Client: An arginine, long and positively charged, sits on a strand of the site I want to bind. The target is the ribosome maturation factor RimP C-terminal domain-containing protein from Mycoplasmopsis, and my binder is a nanobody.

Target: MNWKEILQKEFGNDVFDAKIEKEDGITFLFVTSNYSDMNQVEELAKKISDFLNLNYENKMNFDSLSVQSKGVKLVYEIDELGELINEFIEVNLIKNLNKQEKFIGKLLEVNEDSILVEWNAKGQFRKQVIEKTNIKKVEKHIKF

Starting nanobody: EVQLVESGGGLVQAGGSLRLSCVASGIIIEENQMAWYRQPPGNERDWVATIYNSYTAYADSVKGRFTVSRDNAKNTLYLQMNSLEPEDTATYYCWDEYNEIWGQGTLVTVSS

Backbone model:
Amino acid sequence: MNWKEILQKEFGNDVFDAKIEKEDGITFLFVTSNYSDMNQVEELAKKISDFLNLNYENKMNFDSLSVQSKGVKLVYEIDELGELINEFIEVNLIKNLNKQEKFIGKLLEVNEDSILVEWNAKGQFRKQVIEKTNIKKVEKHIKF
Amino acid sequence: EVQLVESGGGLVQAGGSLRLSCVASGIIIEENQMAWYRQPPGNERDWVATIYNSYTAYADSVKGRFTVSRDNAKNTLYLQMNSLEPEDTATYYCWDEYNEIWGQGTLVTVSS
Repeated sequence: MNWKEILQKEFGNDVFDAKIEKEDGITFLFVTSNYSDMNQVEELAKKISDFLNLNYENKMNFDSLSVQSKGVKLVYEIDELGELINEFIEVNLIKNLNKQEKFIGKLLEVNEDSILVEWNAKGQFRKQVIEKTNIKKVEKHIKF
Repeated sequence: EVQLVESGGGLVQAGGSLRLSCVASGIIIEENQMAWYRQPPGNERDWVATIYNSYTAYADSVKGRFTVSRDNAKNTLYLQMNSLEPEDTATYYCWDEYNEIWGQGTLVTVSS
């Protein structure tokens, strides 16, 4: 039974991968979603469960269904920063700027030598130019 | 003491042009990150343009119409405003990012 092909035929590109794995004596169908939003992952899980119960009730070679998101890349190299335009990021500096060792904010522009970050300075949205040579590390900023 | 003094504001017809100046004293703007902001009547202060070395950046609403520049010999920051629209009506402020100093502002009124 090729569950990846079955689920990709029904759900298209919403399903990245599907495989059978055994954990603690329980056999799982692990489905990896192309969604990163947990609400969308949960909705896909409900659709997959309904589809399997309607069409494959007596043909399932697994005990449980697990649907998870594809992993999210958090740390970015300097040459990858174009992917983060309009995203919230954390930029750690080699040398402090305005007594800041890092900036957390929205990446507005990436040019050859520098980036422009919009950050919240005590309720004022300011724009900070940061030279690429002063960047120690860039991470995508995930709020919980 | 660091001071920023804006000038060049006034009343202008839609489609017209103005050049704003910001004369700095007590600092050397050449090595500094400088910016223009504006505050429309009854609204919050909005970013307009930033300059650092040769790098310039603009708010989407003014791209192609406004140009930020400086004359390092005169220690002066400029904002050339072309194709002015009534929505550009605001008090314009010069901002020194490093010293965190505002100018007093200069009023620009664009009539239709």

How do they meet?

Consultant: All structures and outcomes here are computed rather than measured, so real binding may differ. Numbering runs sequentially along each chain, without an antibody scheme. Your arginine is target R126. In the binder's CDR3, E97 and E100 form salt bridges with it, and W95 lies against it. Binder Q33, in CDR1, hydrogen-bonds to the backbone further along that strand. In CDR2, Y52 and Y55 rest against target V129, while framework W47 meets target K127.

Client: With that as the baseline, what about T50->A, Y55->R and A57->P together?

Consultant: This mutant ranks far lower. Y55 normally hydrogen-bonds to target E109 and covers N111, L116 and V129, while binder T50 and A57 only graze the surface. The mutant has no reliable placement. Losing the ring or constraining CDR2 with proline could matter, but the effects cannot be separated.

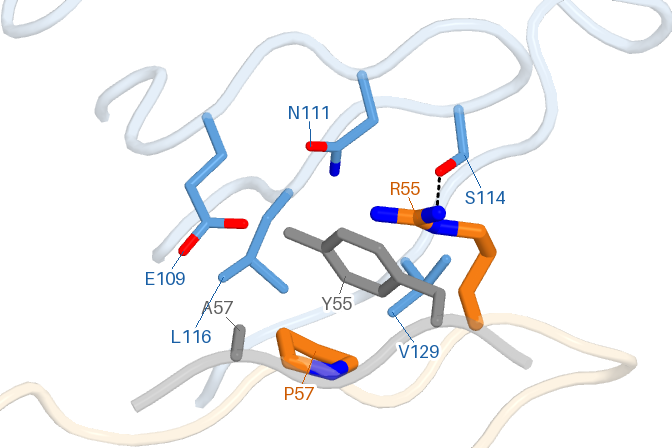
Y55->R and A57->P near target E109, L116 and V129, with old side chains gray, new ones orange and target residues blue. Here and below, any dashes link polar atoms that lie close in one sampled model; a bond that most other predictions lack is treated as absent in the text.

Client: How does Y52->W fare?

Consultant: Predicted affinity is lower. The tyrosine lies against target V129 and E131 and hydrogen-bonds to the latter. Tryptophan is bulkier and lacks the hydroxyl, so it may fit less well, though its contacts are uncertain.

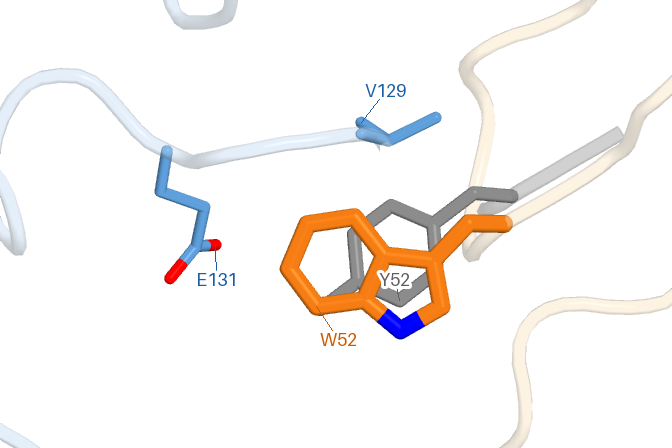
Y52->W beside target V129 and E131.

Client: And Y55->F, which removes just a hydroxyl?

Consultant: It ranks about the same, so the baseline stays. The hydrogen bond to target E109 disappears, and the ring shifts from N111 and L116 toward D113, S114 and E131, still touching V129. Binder N53 gains a hydrogen bond to target E131. The E109 bond therefore seems dispensable, or at least replaceable.

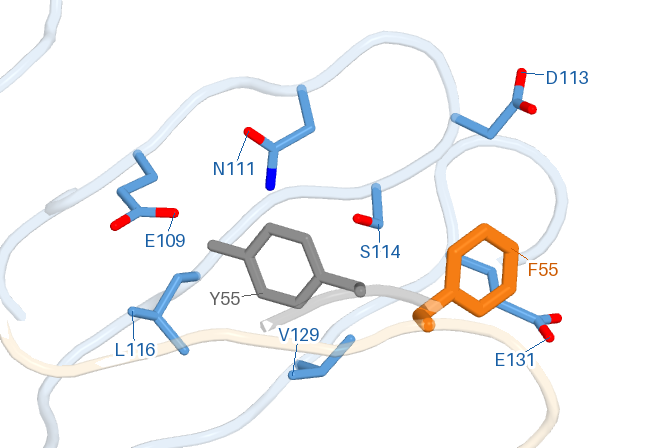
Y55->F among target E109, D113, S114, V129 and E131.

Client: What does T50->F do?

Consultant: That mutant is predicted to bind far worse. The small CDR2 threonine only brushes target K127 and V129. There may be too little room for a phenyl ring, although no dependable complex emerges to show a clash.

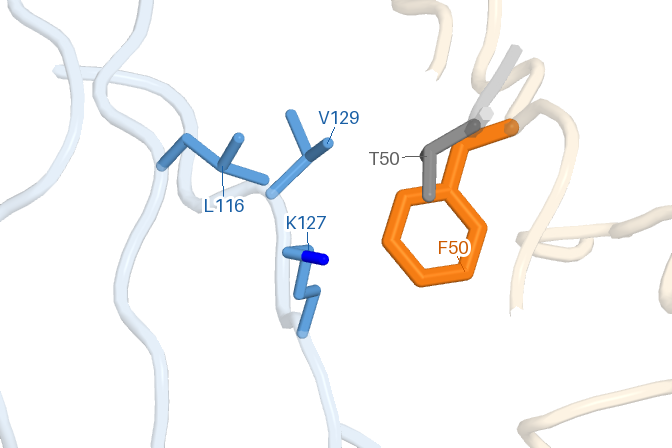
T50->F near target L116, K127 and V129.

Client: Over in CDR3, what about E97->L?

Consultant: It is expected to reduce affinity sharply. E97 has a salt bridge to target R126 and backbone hydrogen bonds with N98 and R126. Leucine cannot supply the charge, which plausibly explains why the mutant has no well-defined binding position.

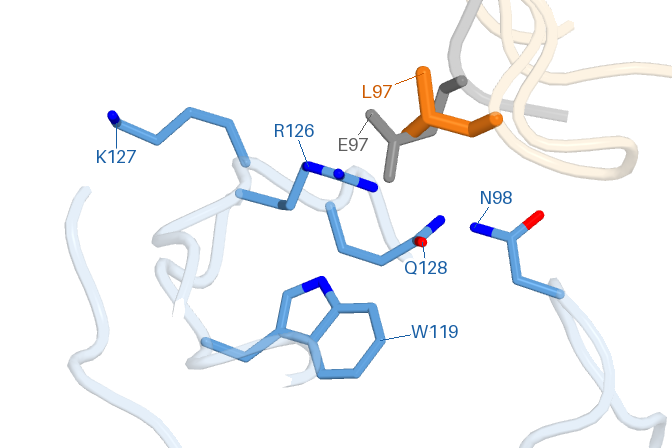
E97->L near target N98, W119 and R126.

Client: Suppose I combine Y52->K, Y55->I and Y98->F.

Consultant: The combination scores below the baseline. It removes both CDR2 rings from target V129, along with their hydrogen bonds to E131 and E109. Binder Y98 has only a glancing contact with target N98 to lose. The new arrangement is unresolved, and no single change can be blamed.

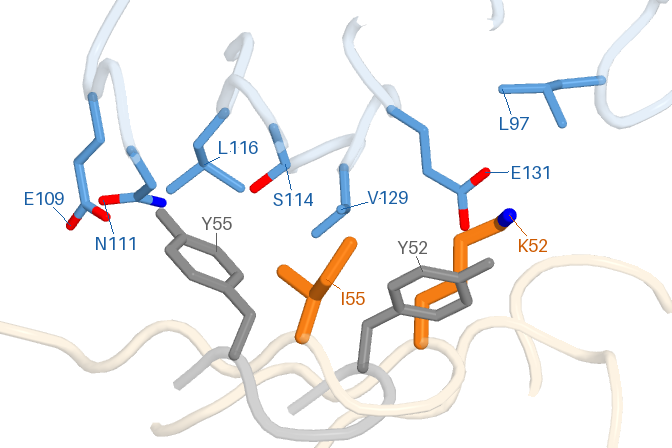
Y52->K and Y55->I near target E109, V129 and E131.

Client: What happens with E97->Y?

Consultant: Predicted affinity is far lower, and the binder cannot be placed with confidence. Tyrosine can form hydrogen bonds, but like leucine it cannot replace the salt bridge to target R126. Two quite different neutral residues now point toward a need for negative charge here.

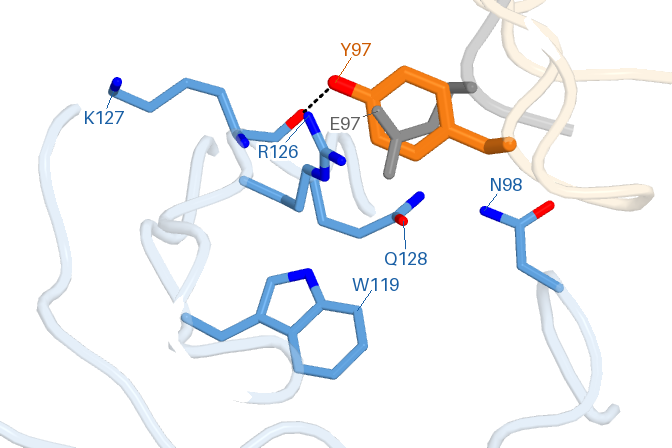
E97->Y near target N98, R126 and Q128.

Client: And Y55->R, E97->L and Y98->R in one mutant?

Consultant: It ranks far below the baseline, with no trustworthy contacts to inspect. The ring against target L116 and V129 is gone, as is the acid at 97 that pairs with R126. E97->L is already very costly alone, so this says little about either new arginine.

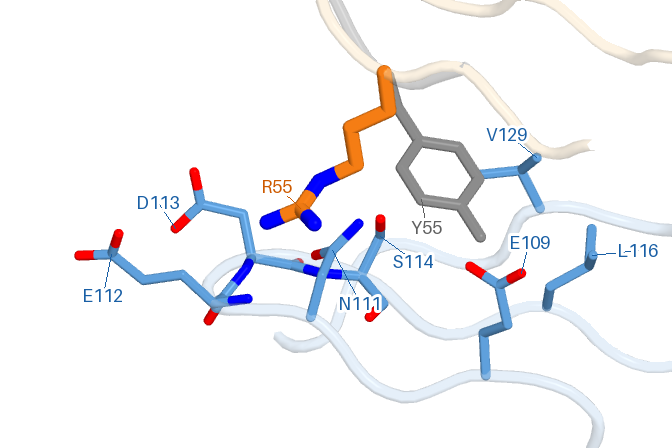
Y55->R, laid onto the earlier design's pose, near target E109, D113 and L116.

Client: What if CDR2 takes an acid, with Y52->E?

Consultant: The mutant is predicted to bind much worse. Its geometry is uncertain, but the change removes a ring from target V129 and puts negative charge where tyrosine hydrogen-bonds to E131. Repulsion between the acids could explain why it costs more than tryptophan.

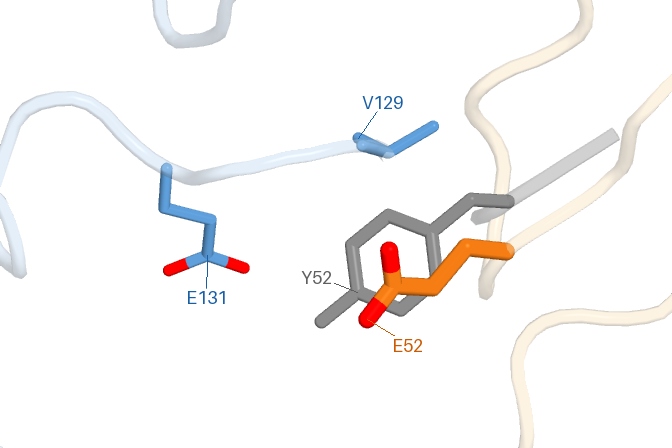
Y52->E beside target V129 and E131.

Client: How about Y52->W, Y98->L and E100->W?

Consultant: Together they score far below the baseline and yield no convincing complex. Y52->W already gives up the hydroxyl near target E131, and E100->W also removes a salt bridge to R126. That may deepen the loss, but Y98->L, near target N98, could contribute too.

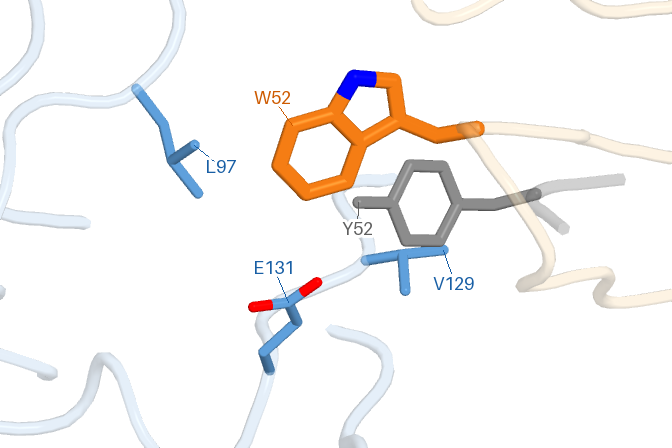
Y52->W near target L97, V129 and E131.

Client: What comes of Q33->S, E97->Y and Y98->K?

Consultant: They are expected to reduce affinity greatly. Q33 hydrogen-bonds to target Q128 and to the backbone of K127 and V129, and serine may be too short to reach. However, the new contacts are unknown, and E97->Y alone produces a large drop.

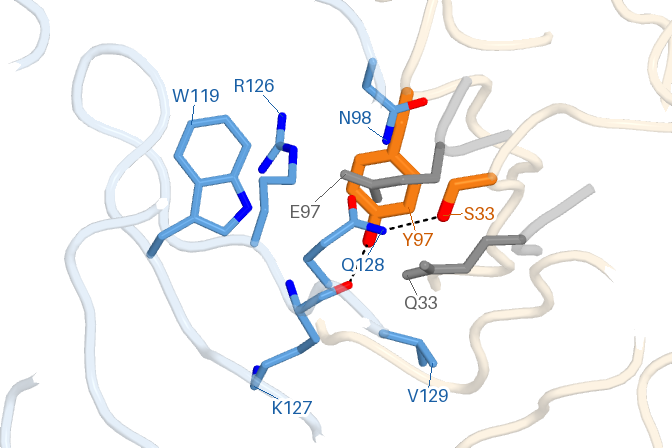
Q33->S and E97->Y along target R126, K127, Q128 and V129.

Client: E100->D keeps the charge. Where does it land?

Consultant: It ranks lower. E100 both lies against target R126 and forms a salt bridge with it. Aspartate is one methylene shorter, so reach may matter here as well as charge, though there is no reliable structure to confirm that.

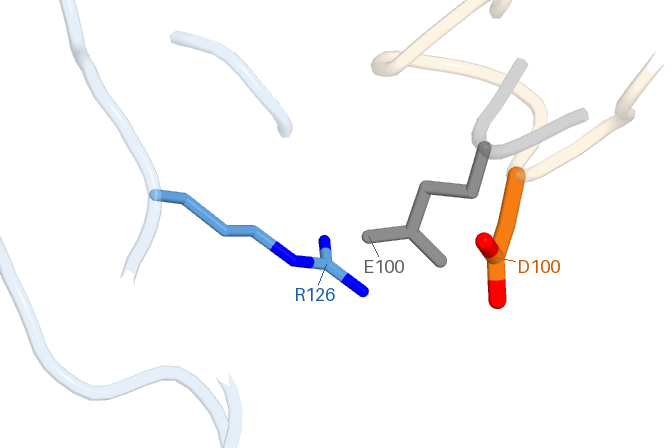
E100->D beside target R126.

Client: What about Y55->F, E97->R and E100->N?

Consultant: Predicted affinity is much lower, and no clear binding mode remains. Both acids that pair with target R126 are removed, and one becomes a positive charge that could repel it. Since Y55->F is roughly neutral alone, the CDR3 pair is the likelier cause.

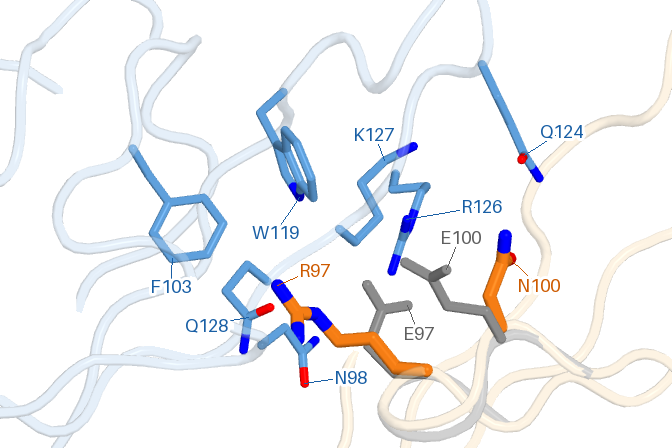
E97->R and E100->N, laid onto the earlier design's pose, near target N98, Q124 and R126.

Client: And Q33->R by itself?

Consultant: It scores far below the baseline. Glutamine's amide can both donate and accept hydrogen bonds, which suits the backbone of target K127 and V129. Arginine's side chain is longer and only donates, so it probably cannot reproduce that pairing. Where this mutant would sit is unclear.

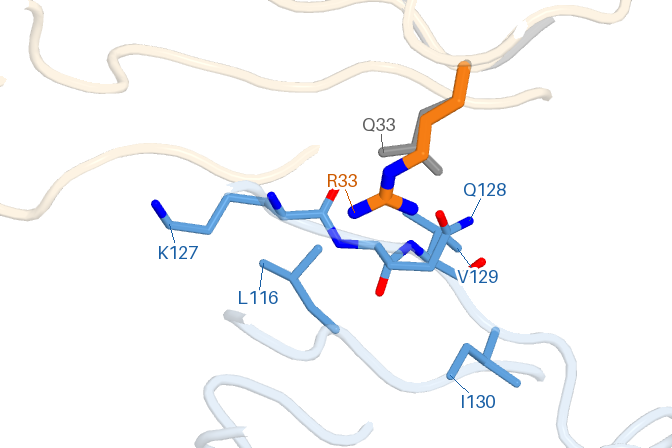
Q33->R, laid onto the earlier design's pose, near target K127, Q128 and V129.

Client: How does E97->D compare?

Consultant: It is predicted to bind better and becomes the baseline. D97 keeps the salt bridge and backbone hydrogen bond with target R126, while losing the backbone bond with N98. Elsewhere, binder Y52 now reaches target L97, and binder Y98 gains a backbone hydrogen bond with target K99. The shorter acid may let the loops settle more favorably, even though the same shortening is costly at position 100.

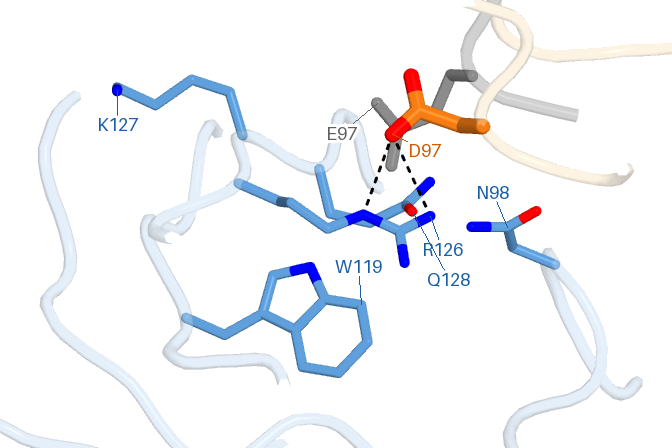
E97->D near target N98, R126 and K127.

Client: With D97 carried forward, what do Q33->N, Y52->L and W95->D do?

Consultant: That mutant ranks lower than the new baseline. N33 preserves glutamine's hydrogen bonds, and L52 touches target L97 and V129 but leaves E131. D95 forms a salt bridge to target R126, which W95 only skims in this baseline. Meanwhile, binder E100 loses its bridge, D97 loses its backbone bond, and Y55 leaves target V129.

New contacts from binder T50, N53 and D97, to target V129, E131 and R126 respectively, apparently do not compensate. The added acid may compete for the arginine, but no change is isolated here.

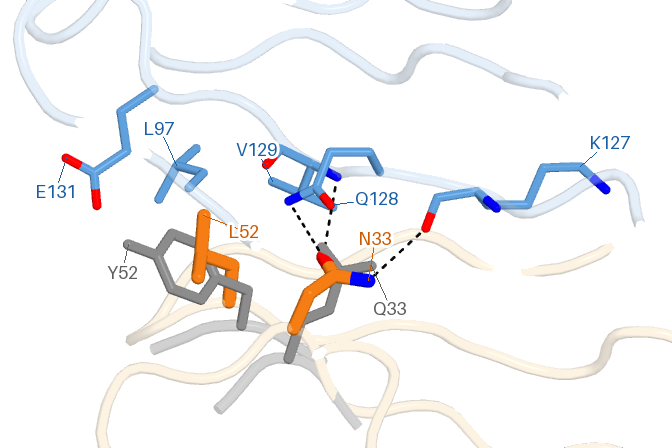
Q33->N and Y52->L near target L97, Q128, V129 and E131.

Client: What about Y55->N on the D97 baseline?

Consultant: It is expected to enhance affinity, so N55 joins the baseline. With D97 present, Y55 lies against target D113, S114, V129 and E131 without hydrogen bonding. Asparagine keeps contact with S114 and V129 and hydrogen-bonds to S114 and E131. Binder N53 also gains a bond to E131. A small amide seems to suit this polar patch better than a ring does.

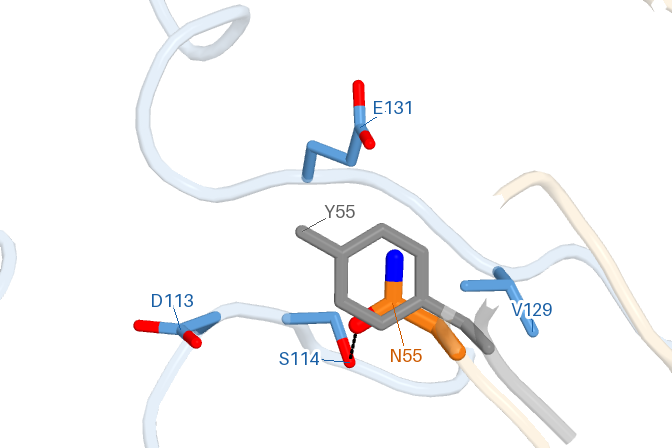
Y55->N among target D113, S114, V129 and E131.

Client: Keeping D97 and N55, what if I add I29->V, Y52->L and N53->R?

Consultant: Predicted affinity is higher, and all three are kept. R53 replaces a hydrogen bond to target E131 with a salt bridge. L52 leaves E131 but stays against the hydrophobic L97 and V129. Position 29, in CDR1, has no persistent target contact before or after.

Binder N55 loses its contacts with target V129 and E131, and Y98 loses its backbone bond with target K99. The new charge pair may outweigh those losses, but the credit belongs to the changes as a group.

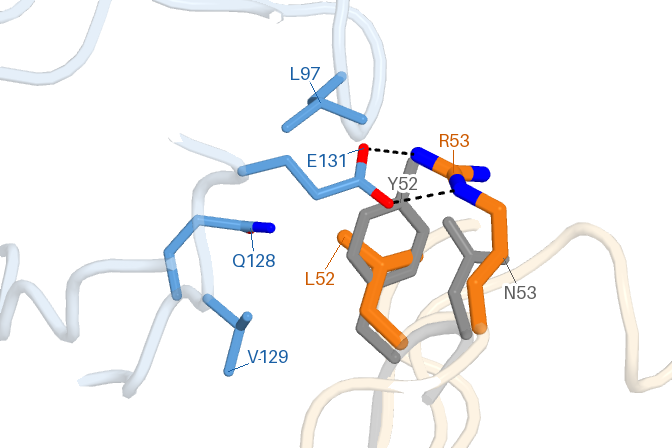
Y52->L and N53->R near target L97, V129 and E131.

Client: Which design comes out best overall?

Consultant: The one carrying I29->V, Y52->L, N53->R, Y55->N and E97->D. It ranks far higher than the start, with moderate confidence in its predicted interface.

Final nanobody: EVQLVESGGGLVQAGGSLRLSCVASGIIVEENQMAWYRQPPGNERDWVATILRSNTAYADSVKGRFTVSRDNAKNTLYLQMNSLEPEDTATYYCWDDYNEIWGQGTLVTVSS

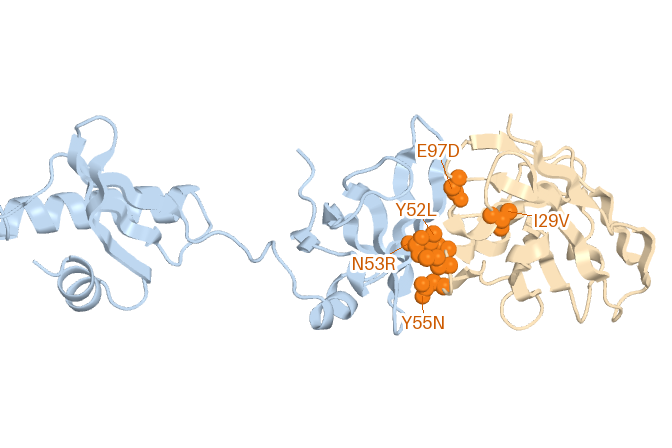
The whole final complex, with the target pale blue, the binder pale orange and side chains that differ from the start as orange spheres.

Client: So what does this target want from a binder?

Consultant: The predictions favor two acids at target R126, with aspartate at binder position 97 and the longer glutamate at 100. They also favor an amide at 33 to pair with the backbone of target K127 and V129. In CDR2, the preferred combination is hydrophobic L52 against target L97 and V129, positive R53 opposite E131, and small, polar N55 beside S114.

Around these, binder W47 meets target K127, A57 meets L116, Y98 lies against N98 and K99, and framework K63 forms a salt bridge with E109, although none of these is tested alone.

The predictions disfavor removing the acids around target R126, and crowding in another is doubtful. They also argue against arginine at binder position 33, a bulky ring at 50, and tryptophan or, especially, glutamate at 52.